A nanobody against a bacterial protein-tyrosine-phosphatase

Target sequence: MIKVLFICHGNICRSTMAEYVMKHLVKQSGIESDFFIDSAGTSNEEHGNPVHRGTQKKLRKEGIPCGNHRARKMCREEYAAFDYIICMERYNIQNIMRIIGNDPEHKVQRLLDYTNRPRDIADPWYTGNFDETFDDVMEGCQAFLSYLMEHLQ

Starting nanobody (VHH): QVQLVESGGGLVQAGGSLRLSCAASGRLILIKTVGWFRQAPGKEREIVGAINWIDNTTYYADSVRGRVTISRDYAQNTVYLQMNSLKPEDTAVYYCAAGRKDLKVMRSNIDAVQYWGQGTQVTVSS

Co-folded model of the target and the binder:
Amino acid sequence: MIKVLFICHGNICRSTMAEYVMKHLVKQSGIESDFFIDSAGTSNEEHGNPVHRGTQKKLRKEGIPCGNHRARKMCREEYAAFDYIICMERYNIQNIMRIIGNDPEHKVQRLLDYTNRPRDIADPWYTGNFDETFDDVMEGCQAFLSYLMEHLQ
Amino acid sequence: QVQLVESGGGLVQAGGSLRLSCAASGRLILIKTVGWFRQAPGKEREIVGAINWIDNTTYYADSVRGRVTISRDYAQNTVYLQMNSLKPEDTAVYYCAAGRKDLKVMRSNIDAVQYWGQGTQVTVSS
């Protein structure tokens, strides 16, 4: 069982998009049962709120099921519970370090660090561009899944 | 750990069409590329085409380009090879193949294949 936690600031846009994109990819690959996939935020600003309407609309347009995730802040104890803690941007990493203190097992990375062009994923809450964010999230999730499958032995 | 079962082979007239199926089962997390190879009598086994299991990018050998299409049924973990405008030269045993290496490696190196089906005969009459 590979346990993955996607992280952004509010846990309503980017990290939830990544959660459902990744769930879709592993389902289509016939390996859904090998994964536990969840998302959380670095803040409580959106606590209890559903996936952002823009994210829901984009996922629906792409034919990707969106579940009933509710926003929450990651807690320190979750470091041990997950194998990978995948952030959308460098600022998310900085804030996660304040929550967990240290990353001795090297679990924390940006999603697009798994691609051949490492970079931040823009927050569509500010840009208004859910299409661009989706393209980045899909690119990152495909690269990340490819990495995971190659490093299973 | 991964089983591949082909079906859909048979006899077809030149210019006809045929769809081969490959059902994949077992520990599918062990495969990244699925492809089709063929072996005509007295010849070496050669790639026909392949698909990346994650992003669905495809490759087709030059000898079949424009005449074949690979597609999937996600619910059944099945890969199809649709072959059109068949020629007598397409007569061969067709094998489903899978491996953990990327598509680019499998298309250039048959030794990257880790799992083979048992093959299905395709015969194209003139």

The site is largely helical, with the target's Q28, S29, I31 and D34 on one side and Q142, L145, S146, M149 and E150 on the other. Strand residue F35 and loop residue L152 also take part. The binder starts out meeting this surface with CDR1, CDR2 and framework residues R72 and Y74. Numbering runs sequentially along each chain and follows no antibody scheme. All structures and binding outcomes here are computed predictions, with no experiment behind them.

1. The first mutant combines L28->W in CDR1 with R100->Y in CDR3. L28 only grazes the target's S29, G30, I31 and M149, and R100 grazes its Q153. For this mutant, binding probably deteriorates sharply. No reliable bound arrangement emerges. The aromatic rings may be hard to accommodate, but neither substitution can be singled out, and both are dropped.

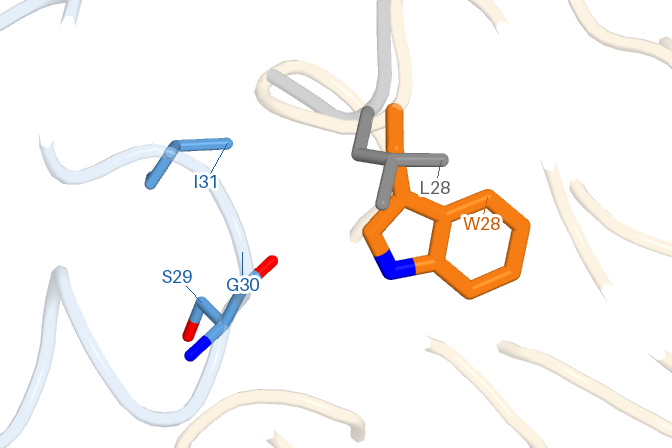
L28->W overlaid on the earlier pose near target S29, G30 and I31, with the old side chain gray, the new one orange and target residues blue. Dashes in these pictures mark polar contacts in a single prediction; the discussion ignores those that don't recur across predictions.

2. Tried I54->T in CDR2, where the isoleucine rests against the target's Q142, L145, S146 and M149. Binding drops steeply, per model, and the binder finds no convincing placement. Threonine keeps the branched shape but is smaller and carries a hydroxyl, so it likely makes a poor cover for the nonpolar L145 and M149. I54 stays.

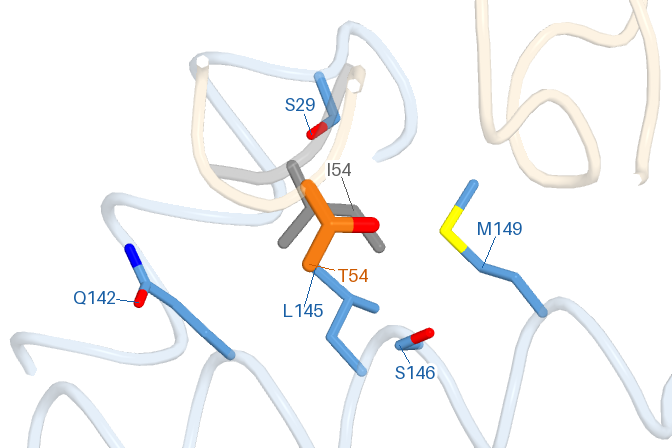
I54->T overlaid on the earlier pose, with target Q142, L145, S146 and M149.

3. Looked at W53->M in CDR2. The tryptophan lies against the target's S29 and hydrogen-bonds to its backbone. Predicted call: enhances binding. M53 now hydrogen-bonds to S29 through its own backbone. A flexible side chain may settle here more easily than a rigid indole, though the contacts alone do not explain the gain. This becomes the best design so far.

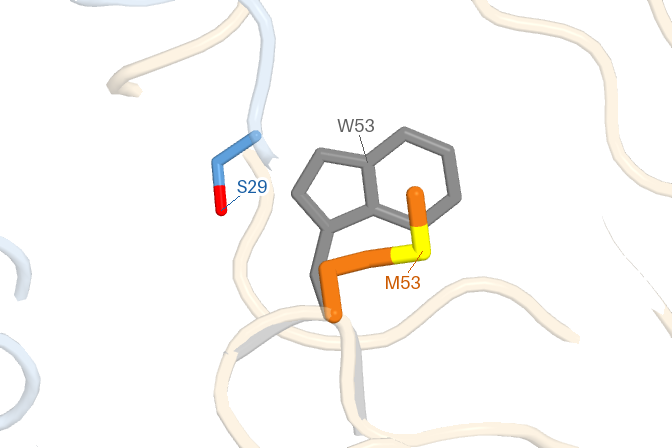
W53->M beside target S29.

4. This mutant pairs I29->L in CDR1 with I54->S. I29 nestles among the target's I31, D34, F35 and L152, while I54 covers the patch around L145 and M149. The mutant probably binds far less strongly, and no dependable pose is found. Serine could account for that, since it offers even less nonpolar surface than threonine, but the leucine's share is unknown. Neither is kept.

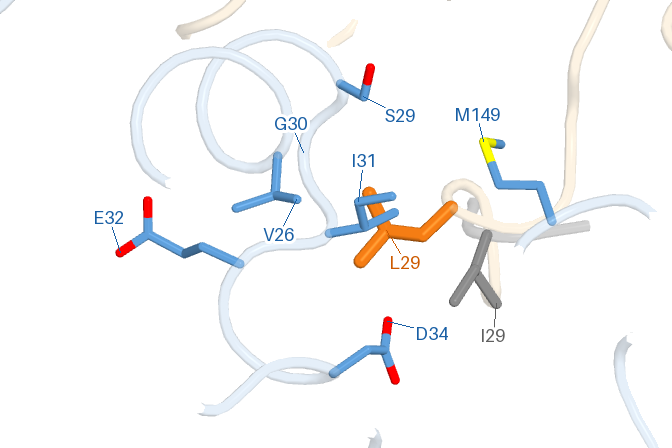
I29->L overlaid on the earlier pose, with target residues including I31, D34 and M149.

5. Next is K32->L in CDR1. The lysine touches the target's S146, hydrogen-bonds to its side chain and backbone, and forms a salt bridge with E150. For the K32->L mutant, binding probably improves. Leucine gives up the polar bonds and lies against S146 and M149. Elsewhere, the binder's R100 gains a hydrogen bond to the backbone of target L152, while I54 loses touch with S146 and R72 loses its bond to the Q28 backbone. Covering the methionine may be worth more than a salt bridge that competes with water. L32 is carried forward.

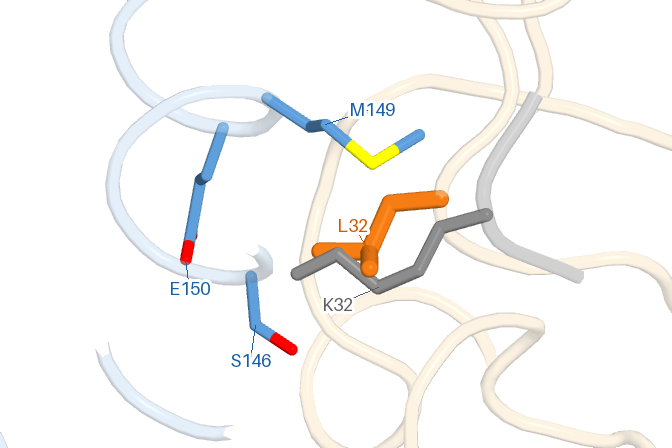
K32->L with target S146, M149 and E150.

6. Tried R100->K with D102->S, both in CDR3. R100 hydrogen-bonds to the backbone of target L152, and D102 sits near the like-charged target E150. Binding rises, per model. K100 preserves the hydrogen bond, and S102 just brushes E150. Relief of charge repulsion is a plausible reason, although the two substitutions are not tested apart. Both join the best design so far.

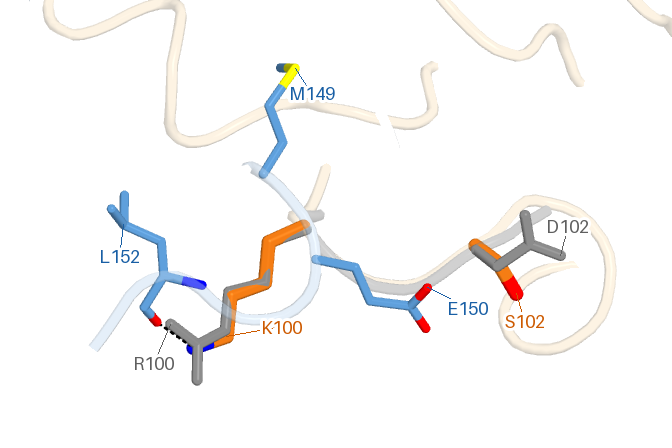
R100->K and D102->S with target M149, E150 and L152.

7. Looked at K100->I, replacing the lysine that bonds to the target's L152 backbone. Predicted call: greatly reduces binding. I100 lies against M149 and E150 but has no side-chain donor for that bond. The binder's L32 loses its contacts with S146 and M149, and gains by L30, M53 and I54 apparently fail to compensate. Position 100 seems to need a long, positive hydrogen-bond donor, so K100 stays.

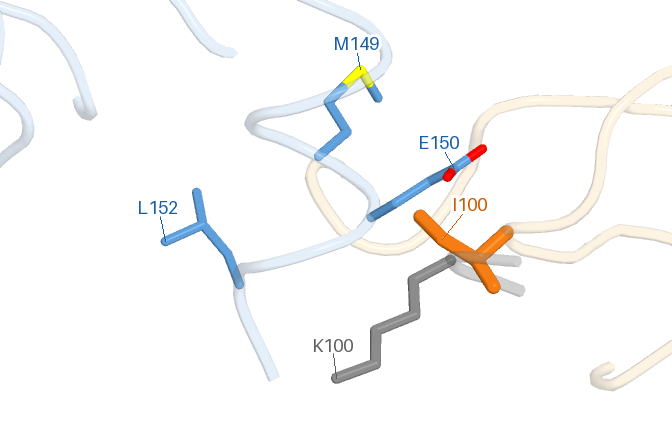
K100->I with target M149, E150 and L152.

8. This mutant carries L28->I and L32->F in CDR1. L28 skims the target's S29 to I31 and M149, and L32 rests on S146 and M149. It probably binds much less strongly, with no trustworthy pose. Phenylalanine may be too bulky for the space, or the earlier branching of isoleucine may disturb the loop. The pair cannot separate these explanations, and both leucines remain.

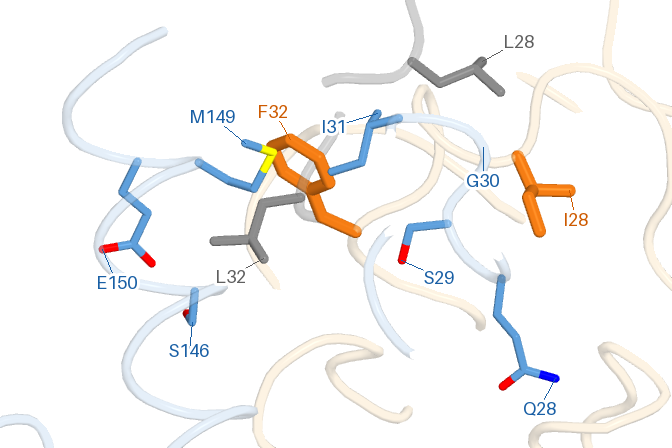
L28->I and L32->F with target S29, G30, I31, S146, M149 and E150.

9. The substitution is I29->R, at the residue tucked among the target's I31, D34, F35 and L152. For this mutant, binding probably deteriorates severely. The binder no longer settles into a credible position. Although D34 offers an opposite charge, the pocket is mostly hydrophobic and likely cannot bury a long, charged side chain. I29 is retained.

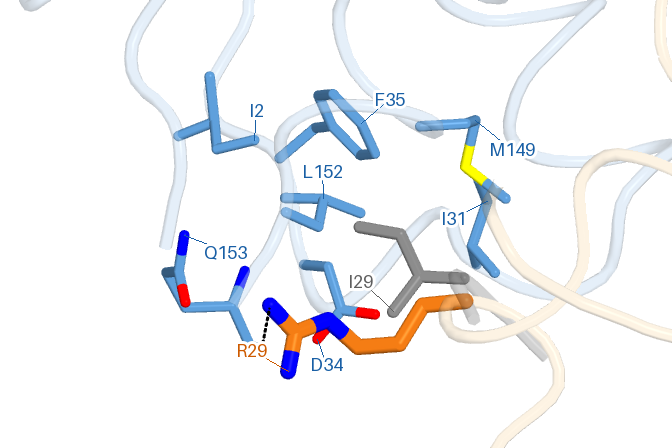
I29->R with target I2, I31, D34, F35, M149 and L152.

10. Tried K104->E in CDR3, where the lysine makes no lasting contact with the target. Binding holds about steady, per model. The glutamate makes no lasting contact either, which likely explains why reversing the charge matters so little. The best design so far keeps K104.

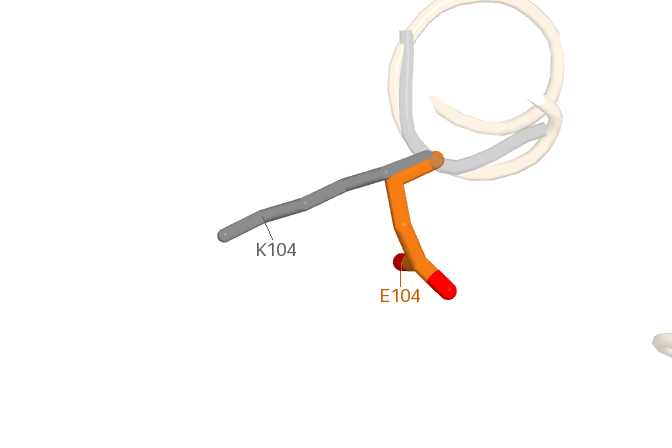
K104->E, with no target residue near enough to be drawn.

11. Looked at M53->R. In the best design so far, the methionine has only a glancing contact with the target's S29. Predicted call: enhances binding. R53 hydrogen-bonds to the S29 backbone, as the original tryptophan did. Arginine may help by combining a hydrogen-bond donor with the flexibility that tryptophan lacks. R53 is carried forward.

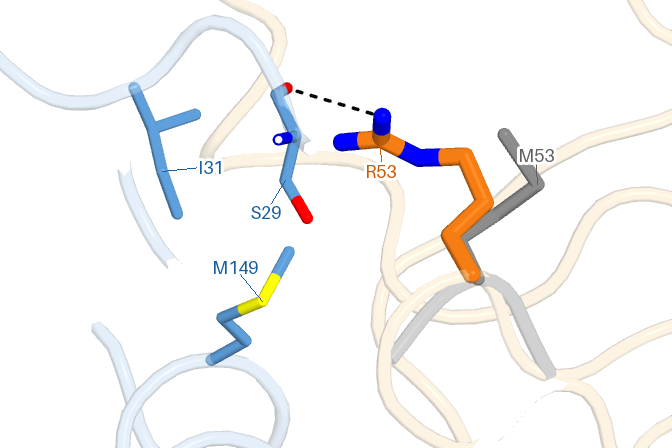
M53->R with target S29, I31 and M149.

12. This mutant joins I29->L with L32->V. I29 occupies the target's I31, D34, F35 and L152 pocket, and L32 spans S146 and M149. It probably binds far less strongly. L29 keeps the same partners, but V32 reaches only M149. The binder's S102 loses the backbone hydrogen bond it now makes to E150, while R53, I54 and R72 pick up contacts. Valine may be too short, though a poorer fit of L29 cannot be excluded. Both are dropped.

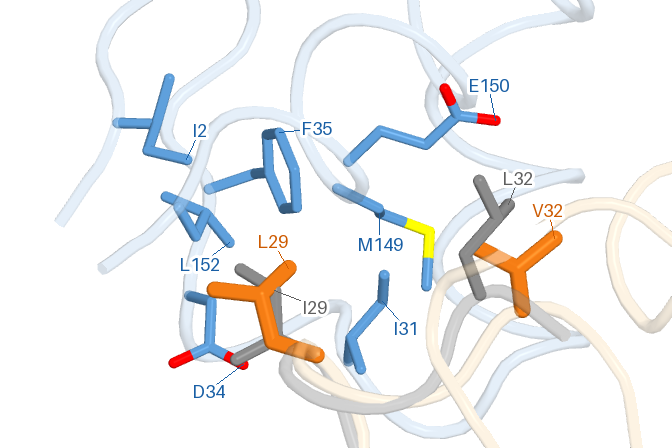
I29->L and L32->V with target I31, D34, F35, M149, E150 and L152.

13. Next is I54->D, where the isoleucine now touches the target's Q142, L145 and M149. For this mutant, binding probably deteriorates drastically, and no reliable pose results. Pressing a carboxylate against a nonpolar patch is likely costly, in line with the threonine and serine mutants. I54 stays.

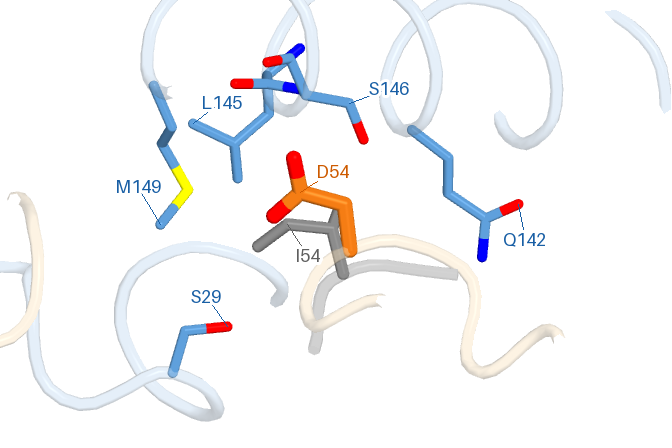
I54->D overlaid on the earlier pose, with target Q142, L145, S146 and M149.

14. Tried L32->H with K100->E. L32 covers the target's S146 and M149, while K100 lies along E150 and bonds to the L152 backbone. Binding drops heavily, per model. H32 touches S146, M149 and E150, but E100 makes no stable contact. S102 loses its bond to E150, although R53, I54 and R72 gain contacts. Glutamate cannot donate lysine's hydrogen bond and may be repelled by E150, but histidine could share the blame. Neither is kept.

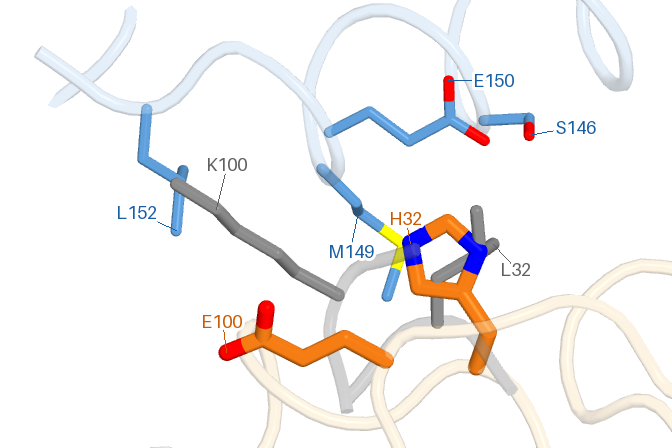
L32->H and K100->E with target S146, M149, E150 and L152.

15. Looked at L32->I, exchanging the leucine on the target's S146 and M149 for its isomer. Predicted call: reduces binding. I32 touches M149 and E150 but leaves S146. S102 again loses its bond to E150, while R53 and I54 gain contacts. As with valine, branching close to the backbone seems to fit this spot less well, so L32 stays.

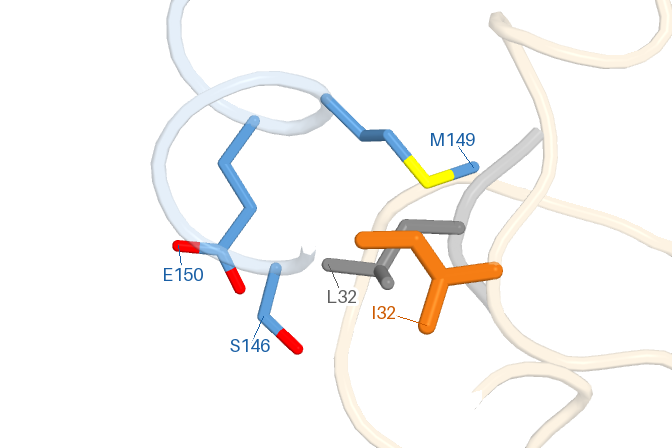
L32->I with target S146, M149 and E150.

The best design overall is mutant 11, which carries K32->L, W53->R, R100->K and D102->S. It has a confidently modelled interface and is predicted to bind far better than the starting nanobody.

Final sequence: QVQLVESGGGLVQAGGSLRLSCAASGRLILILTVGWFRQAPGKEREIVGAINRIDNTTYYADSVRGRVTISRDYAQNTVYLQMNSLKPEDTAVYYCAAGKKSLKVMRSNIDAVQYWGQGTQVTVSS

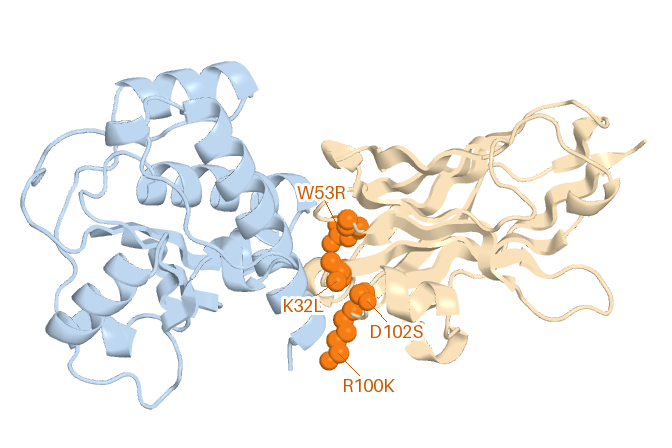
The whole final complex, with the target pale blue, the binder pale orange and side chains that differ from the start as orange spheres.

For this target, the predictions favor a nonpolar center on the binder. I29 fills the pocket formed by the target's I31, D34, F35 and L152, and I54 covers Q142, L145 and M149. At binder position 32, leucine spanning S146 and M149 fares better than lysine or isoleucine.

Around that center, the predictions favor long, positive hydrogen-bond donors directed at the target's backbone: R53 to S29 and K100 to L152. A neutral S102 appears to suit the neighborhood of target E150, though it is tested only together with K100. The binder's L28, N52, D55 and Y74 add contacts with target G30, S146, Q142 and Q28, respectively, while position 104 seems indifferent to charge.

The predictions argue against polar or charged residues at binder position 54, arginine at 29, and isoleucine at 32 or 100. Acidic side chains near the target's E150, aromatic rings at binder positions 28, 32 and 100, valine at 32 and leucine at 29 also look unfavorable, but that evidence comes only from paired substitutions.